Side-chain edits in a nanobody against a DUF2267 protein

A tyrosine on one of the target's helices lay where two loops of the starting nanobody met, its ring touched by both CDR1 and CDR3. The target was a DUF2267 domain-containing protein from Alphaproteobacteria, and the site around that tyrosine was largely helical, with a mixture of hydrophobic, polar and charged side chains. All structures and binding effects described here are computed predictions, not experimental findings.

Target sequence: MTVPMDYLYASRDFRRFLGSVKERAMLATNNQSYAVTRAVLHVFRSHLALRDVLVFAEILPPLLRVTFLEGLGAEHKPIAFPDRQTLLEEVKAVREPHNIAPDSAIDDVAEILRAEIGEATLRRVLGRMPQDAQAYWLAS

Starting nanobody (VHH) sequence: QLQLVESGGGLVQAGGSMRLSCAASGSLPLPIWGWHRQAPGKQRELVAAILATVTIYDDSVKGRFTISRDNTKNTVYLQMNSLKVEDTAVYYCAREDFVHTGETYWGQGTQVTVSS

Predicted starting complex, target first:
Amino acid sequence: MTVPMDYLYASRDFRRFLGSVKERAMLATNNQSYAVTRAVLHVFRSHLALRDVLVFAEILPPLLRVTFLEGLGAEHKPIAFPDRQTLLEEVKAVREPHNIAPDSAIDDVAEILRAEIGEATLRRVLGRMPQDAQAYWLAS
Amino acid sequence: QLQLVESGGGLVQAGGSMRLSCAASGSLPLPIWGWHRQAPGKQRELVAAILATVTIYDDSVKGRFTISRDNTKNTVYLQMNSLKVEDTAVYYCAREDFVHTGETYWGQGTQVTVSS
């Protein structure tokens, strides 16, 4: 048995995604870009009901999906979405090596994610979720 | 530098059970683990992998082998039940640096021999 074909390109695509985030957020390394990306994804996840977590995961490229789902347990208890400043504080507080998220972190990751998976796909999936979930990725 | 050390291999009778362990010294950002095996005269093949909440198994081992991990010990396990002679191989654990280099790190391998 072999892994699915999309996994064969997953490492390249993931490193390209991280490189784009690194450049936009003015980070020094891919490890920093990974930590910031993970923080932005996990803060979003912490405010979604489990069903919506799983629905959102399905549209992510493979290694972003792994990143998004890592550490998810049966004890997942979402907290309602707070305001944007609080979300940013939560991103900066994620205890991950190399997490030096800038003030623009959520916007930076959101822009690269919209480019990677497409705004139409994001709007379709997020349209079934609370308005605050849409605002996280689609804010203007 | 990431180093991987397998343990737990040896000789076992067909129908028996064995548990392999692989401990990492060092870390990589994305905790994806794989177990591979190489039988004499054959190419190395993926046996099982663990990614976030998903496990993947080769069809030949489904229902008999279970991959698991303990992140606090930076260790992955392979529980092998109902062993068959054709499971005889050197077993390797593997990690890939998906974030920085794309490089795969391998352990030195542990021999599993299943006798009839």
């Amino acid at each position: 048995m072999t892994v699915p074909m999309d996994y064969l390109y997953a490492s390249r695509d993931f490193r390209r995604f991280l490189g784009s985030v690194k450049e936009r957020a003015m980070l020094a390394t891919n490890n920093q870009s990974y930590a910031v990306t993970r923080a932005v994804l996990h803060v979003f996840r912490s405010h979604l009901a489990l069903r919506d977590v799983l629905v959102f995961a399905e549209i992510l490229p493979p290694l972003l999906r792994v990143t998004f789902l890592e550490g998810l347990g049966a004890e997942h208890k979402p907290i309602a979405f707070p305001d944007r400043q609080t979300l940013l504080e939560e991103v900066k507080a994620v205890r991950e090596p190399h997490n030096i998220a800038p003030d623009s972190a959520i916007d930076d990751v959101a822009e690269i994610l919209r480019a990677e998976i497409g705004e139409a796909t994001l709007r379709r999936v997020l349209g079934r979720m609370p308005q605050d979930a849409q605002a996280y990725w689609l804010a203007s | 530098q990431l180093q991987l050390v397998e343990s737990g291999g040896g000789l076992v009778q067909a129908g028996g059970s064995m548990r392999l362990s692989c401990a990492a010294s060092g870390s990589l950002p994305l905790p994806i683990w794989g177990w591979h095996r190489q039988a004499p005269g054959k190419q190395r093949e993926l046996v099982a992998a663990i990614l976030a909440t998903v496990t993947i198994y080769d069809d030949s081992v489904k229902g008999r082998f279970t991959i698991s991990r303990d992140n606090t010990k930076n260790t992955v396990y392979l529980q092998m039940n109902s062993l068959k002679v054709e499971d005889t191989a050197v077993y390797y654990c593997a990690r890939e640096d998906f974030v920085h280099t794309g490089e795969t790190y391998w352990g030195q391998g542990t021999q599993v021999t299943v006798s009839s």

Residues are numbered sequentially along each chain, without an antibody numbering scheme. The tyrosine was target Tyr34, and binder Pro29, Leu30 and Val99 rested against it. Nearby, binder Ile32, Leu51 and Ala52 gathered around target Val66. Binder Glu96 hydrogen-bonded to target Ser11, and Arg69 of the binder's framework formed a salt bridge with target Glu70. Each variant carried one edit to the template, meaning the best design up to that point, and was compared with it.

1. L51V shortened a CDR2 leucine that lay against target Val66. The predicted verdict was an impaired binder, so the starting design remained the template. The variant could not be placed reliably on the target. Valine is a carbon shorter and branches closer to the backbone, so it may have lacked the reach this particular template needed.

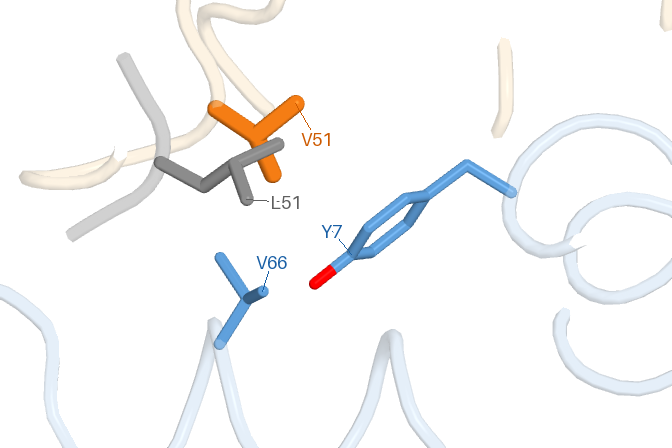
The L51V edit is shown with the old side chain in gray, the new one in orange, and target Tyr7 and Val66 in blue. In every panel, a dashed line is a polar contact in that particular model; only those that persist from model to model count as bonds in the text.

2. P31H put histidine in place of a CDR1 proline that rested on target Glu70. Carrying P31H, the nanobody was probably a weaker binder than the template, and the edit was dropped. No dependable bound arrangement emerged. Proline's ring restricts the backbone, and removing it may have left the loop less well organized.

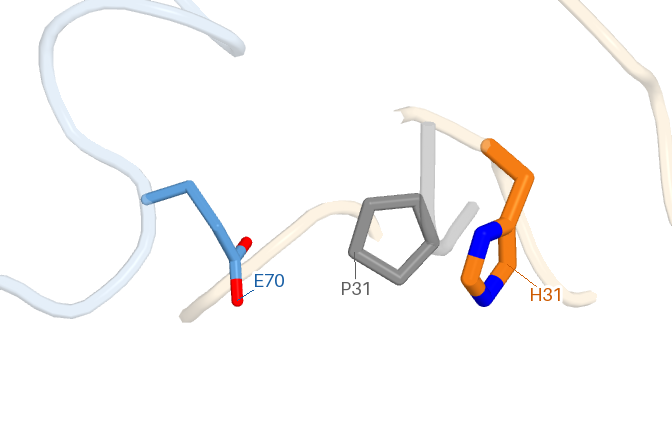
P31H is laid onto the earlier design's pose, beside target Glu70.

3. F98R replaced a CDR3 phenylalanine that contacted target Tyr7, Ser11 and Leu63. With F98R, the binder was predicted to hold the target less firmly, and the template was unchanged. Where the arginine would sit was uncertain. A charged group is costly to withdraw from water, and this partly hydrophobic patch probably offered little in return.

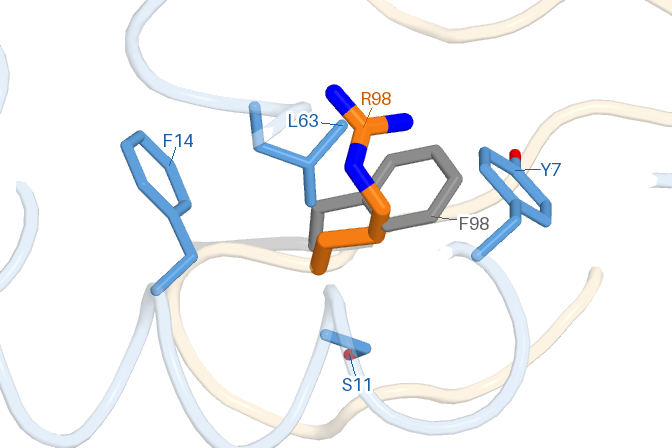
F98R is overlaid on the earlier pose with target Tyr7, Ser11, Phe14 and Leu63.

4. V99E changed a CDR3 valine that nestled against target Leu18, Asn30 and Tyr34 and shared a backbone hydrogen bond with that asparagine. When V99E was tried, modelled binding to the target dropped, so valine stayed. The complex was too uncertain for new contacts to be read. A carboxylate was likely a poor partner for the leucine and the tyrosine ring.

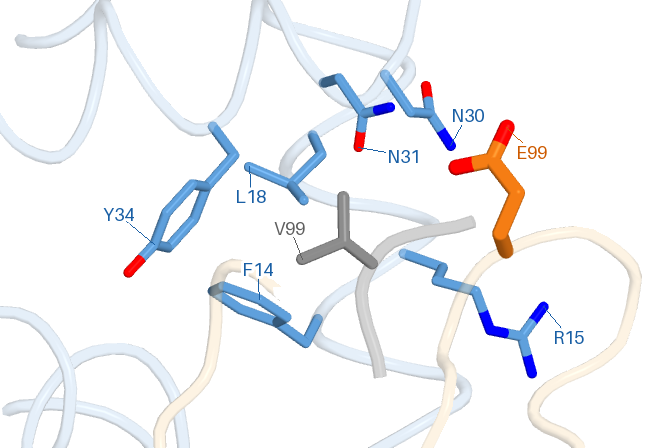
V99E is superimposed on the earlier pose among target residues including Leu18, Asn30 and Tyr34.

5. P31S exchanged the binder's proline beside target Glu70 for a small polar residue. With P31S, the design likely ranked below the template as a binder and was set aside. It had no trustworthy pose. Serine is much smaller than histidine, so crowding alone seemed an unlikely explanation for both results.

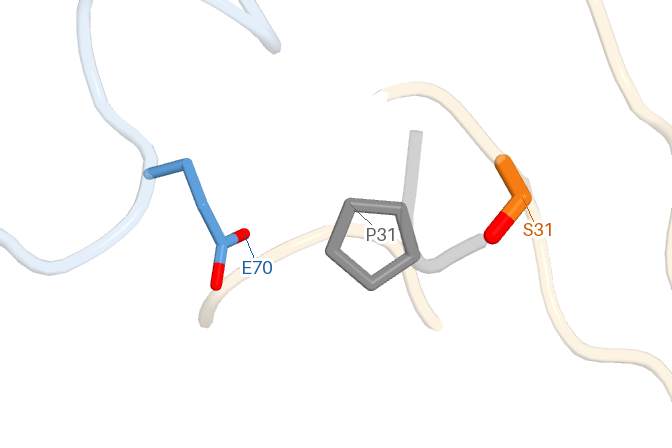
P31S appears with target Glu70, mapped onto the earlier pose.

6. P31A replaced the same proline, which touched target Glu70, with alanine. With P31A, the binder's predicted hold on the target loosened, and proline was retained. Again the binding geometry was unresolved. Aromatic, polar and small nonpolar replacements had all fared worse, which suggested that the proline ring itself mattered, perhaps by shaping CDR1.

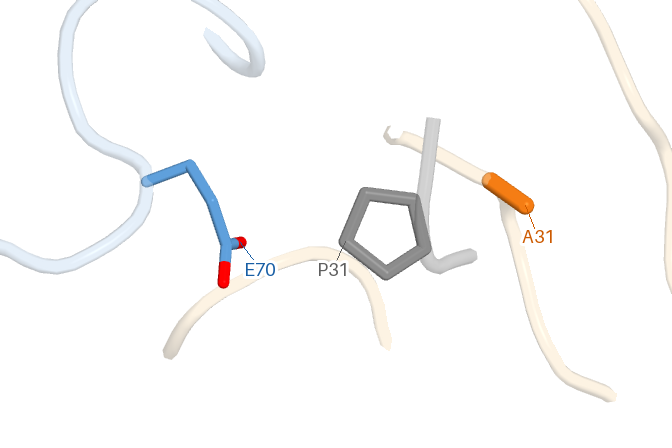
P31A is drawn on the earlier pose next to target Glu70.

7. G102W added a large indole at a CDR3 glycine that only grazed target Arg15. The computed verdict on this variant was an impaired binder, and it was not kept. No convincing placement was found. Glycine takes little room and allows backbone angles that other residues resist, and tryptophan could have removed either advantage.

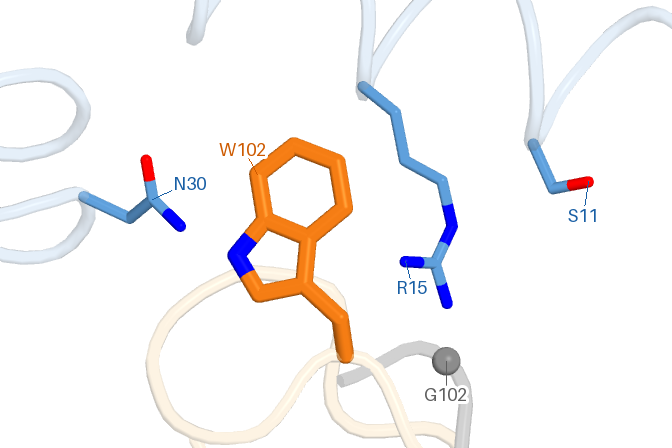
G102W is shown with target Ser11, Arg15 and Asn30.

8. L30V trimmed a CDR1 leucine that reached target Tyr34, Leu63, Val66 and Thr67. Carrying L30V, the nanobody was expected to be a weaker binder than the template, so leucine stayed. Its position on the target was poorly defined. Both side chains are hydrophobic, so the difference probably lay in length or branching.

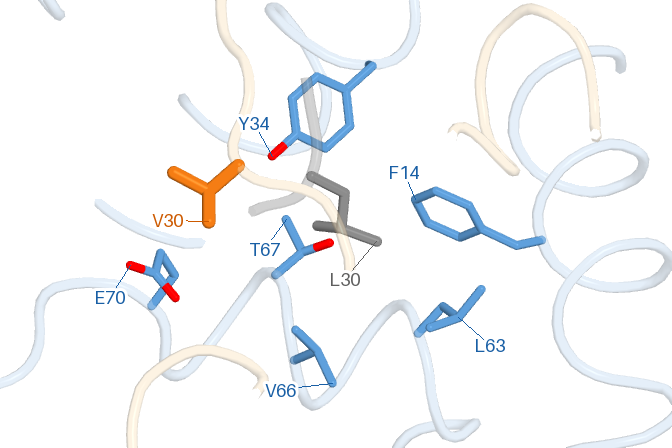
L30V is laid onto the earlier pose amid target residues including Tyr34, Leu63, Val66 and Thr67.

9. F98V put valine in place of the CDR3 ring that lay against target Tyr7, Ser11 and Leu63. With F98V, the binder was predicted to hold the target more firmly, and this variant became the template. Val98 fitted against target Ser11, Phe14, Arg15 and Leu63, and both it and binder Val99 gained backbone hydrogen bonds to Arg15. Binder Ile32 and Leu51 picked up target Leu63, while CDR1 lost its hydrogen bond to target Tyr34 and some contact with Val66 and Glu70. A compact hydrophobic residue may have let CDR3 settle closer, without the bulk and charge of arginine.

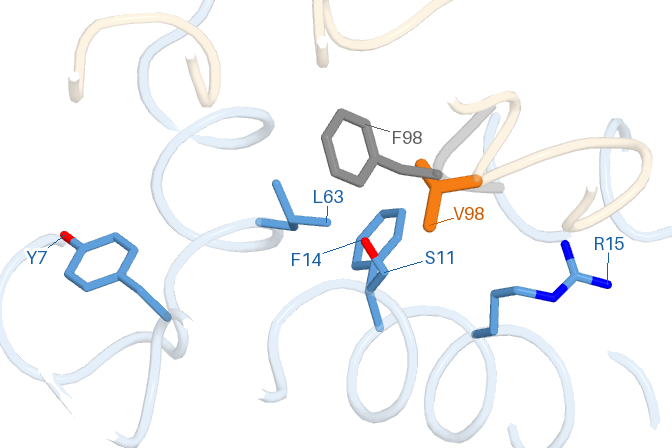
F98V is shown among target Tyr7, Ser11, Phe14, Arg15 and Leu63.

10. H100N changed a CDR3 histidine that leaned on target Asn31. When H100N was tried, computed binding rose, and the edit was carried forward. Asn100 hydrogen-bonded to target Asn31, plausibly because a short amide, able to donate and accept, suited the amide opposite. Binder Pro31, Arg69 and Asn71 also engaged target Glu70, through packing, a salt bridge and a hydrogen bond respectively. Binder Ile32 and Leu51 left target Leu63, and binder Val98 left target Ser11, so the effect was not purely local.

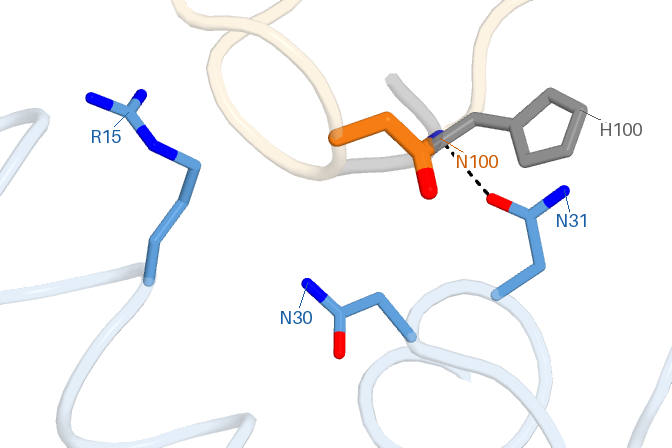
H100N is shown with target Arg15, Asn30 and Asn31.

11. L51V was made on the updated template, where the CDR2 leucine touched target Tyr7 and Val66. With L51V, the design likely ranked alongside the template as a binder, and the edit was not adopted. Val51 contacted target Leu63 and Val66, while binder Leu30 and Ala52 lost Val66 and binder Pro31 lost target Glu70. The same edit had been harmful in the starting design, so its cost apparently depended on the rest of the interface.

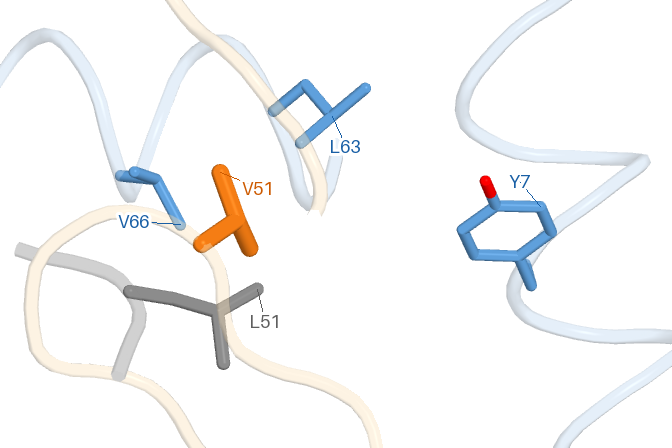
L51V is shown beside target Tyr7, Leu63 and Val66.

12. T101V swapped a hydroxyl for a methyl group on a CDR3 threonine that scarcely reached target Arg15. With T101V, the binder's predicted hold loosened greatly, and threonine was kept. Val101 lay against target Arg15, and the hydrogen bond from binder Asn71 to target Glu70 disappeared. These changes did not readily explain so large a loss. The hydroxyl may have supported the loop's shape or its hydration.

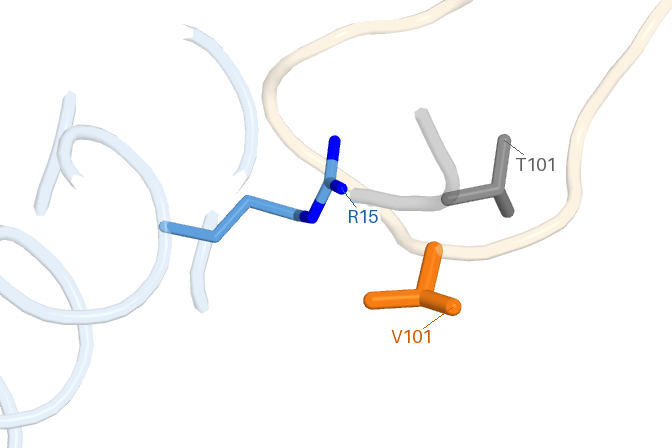
T101V is shown next to target Arg15.

13. E96H replaced a CDR3 glutamate that had bonded to target Ser11 at the start but had no consistent target contact in this template. The predicted verdict was an improved binder, which became the template. His96 hydrogen-bonded to target Ser11 and the pose shifted, drawing binder Leu30 and Ala52 off target Val66 and binder Pro31 off target Glu70. Trading an unengaged charge for a mostly neutral hydrogen-bonding ring probably outweighed those losses.

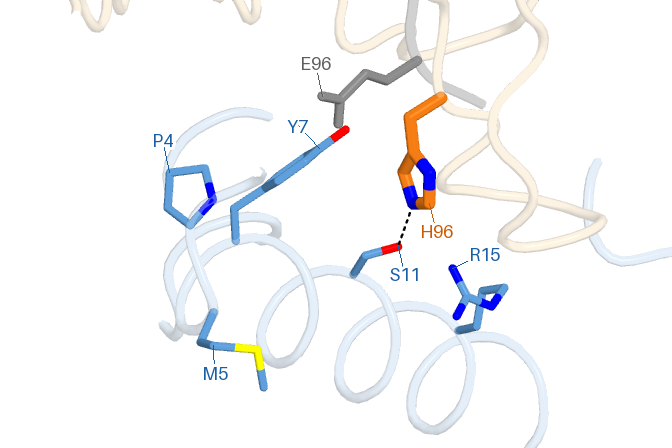
E96H is shown with target Pro4, Met5, Tyr7, Ser11 and Arg15.

14. G102Y placed tyrosine at the CDR3 glycine that brushed target Arg15. Carrying G102Y, the nanobody was predicted to be a weaker binder than the template, so glycine remained. Tyr102 rested on target Arg15 and hydrogen-bonded to target Asn30. However, the binder moved, losing the His96 hydrogen bond to target Ser11 and the Val98 backbone bond to target Arg15. Together with the tryptophan result, this suggested that a large ring here disturbed the seating of CDR3.

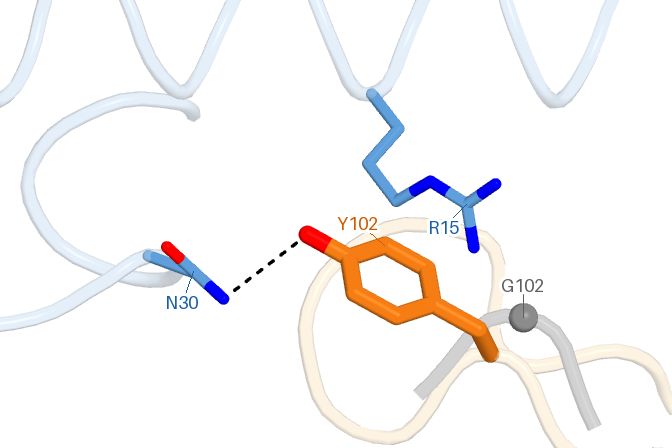
G102Y is shown with target Arg15 and Asn30.

15. L51I moved the branch point of the CDR2 leucine, which now contacted target Leu63 and Val66. With L51I, the modelled binder held the target more firmly, and the edit joined the template. Ile51 only skimmed those two residues, so direct contacts did not explain the gain. Isoleucine branches near the backbone like valine but keeps leucine's volume, a combination that may have suited the local fold.

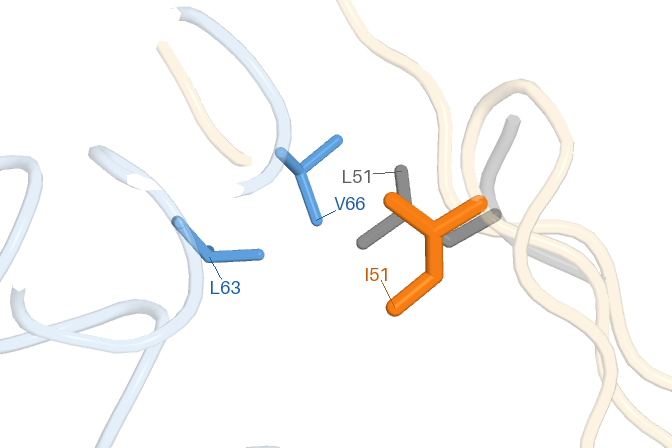
L51I is shown near target Leu63 and Val66.

16. V99Y enlarged the CDR3 valine that still sat against target Leu18, Asn30 and Tyr34, with its backbone bond to Asn30. When V99Y was tried, predicted binding dropped sharply, and the edit was discarded. No reliable complex was obtained. Since glutamate had also fared worse, this spot probably called for a side chain both small and nonpolar.

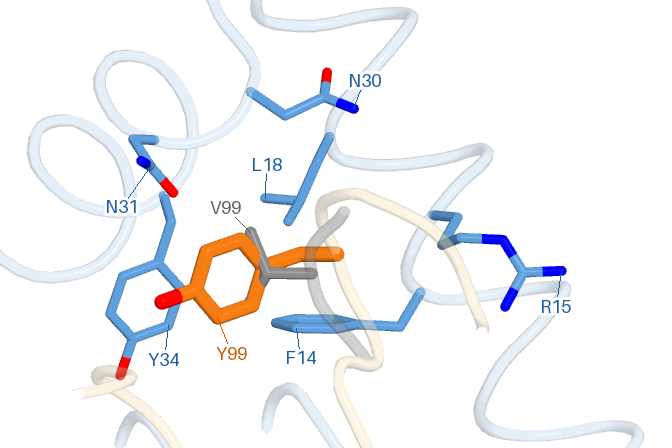
V99Y is overlaid on the earlier pose with target Phe14, Arg15, Leu18, Asn30, Asn31 and Tyr34.

17. L30F introduced a ring at the CDR1 leucine, which by then lay against target Phe14 and Tyr34. With L30F, the binder's computed hold on the target loosened, and the template stood. Phe30 kept both partners and added target Leu63 and Val66, while binder Ile51 gained target Tyr7. In CDR3, however, His96 lost its packing against target Ser11, and Val98 lost target Leu63. The ring may have gained its contacts at that loop's expense, leaving leucine a better fit than either a smaller or a larger residue.

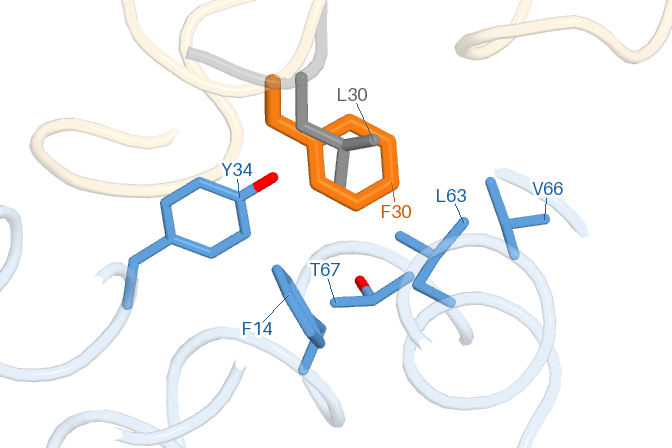
L30F is shown among target Phe14, Tyr34, Leu63, Val66 and Thr67.

The best design overall was variant 15, which combined L51I, E96H, F98V and H100N. It was predicted to be a far better binder than the starting design, and its interface was modelled with confidence.

Final sequence: QLQLVESGGGLVQAGGSMRLSCAASGSLPLPIWGWHRQAPGKQRELVAAIIATVTIYDDSVKGRFTISRDNTKNTVYLQMNSLKVEDTAVYYCARHDVVNTGETYWGQGTQVTVSS

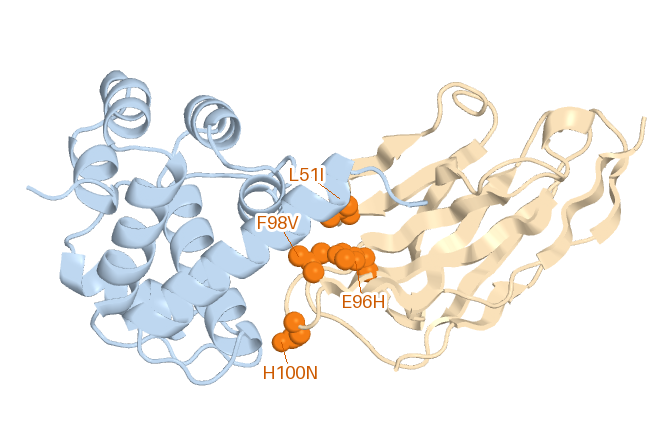
The whole final complex is shown with the target in pale blue, the binder in pale orange, and the side chains that differ from the start as orange spheres.

For this target, the predictions favored an interface carried by a compact CDR3. Small hydrophobic side chains suited binder positions 98 and 99, with Val98 against target Ser11, Phe14 and Leu63, and Val99 against target Leu18, Asn30 and Tyr34. Backbone hydrogen bonds tied these valines to target Arg15 and Asn30. On either side, hydrogen-bonding residues were preferred: binder His96 for target Ser11 and binder Asn100 for target Asn31.

Outside CDR3, the favored binder kept Pro29 and a medium-sized Leu30 on target Tyr34, with proline at position 31 and isoleucine at 51, both perhaps more for shape than for contact. Binder Ile32 met target Tyr7, and binder Ala52 met target Glu70. Framework His36 and Trp106 touched target Thr2, and framework Leu46 touched target Pro4, although no edit tested these supporting contacts. The predictions argued against arginine at binder position 98, glutamate at 99, large rings at 30, 98, 99 or 102, shortening Leu30, and giving up Pro31 or the hydroxyl of Thr101. They favored keeping CDR3 well seated over adding contacts with larger side chains.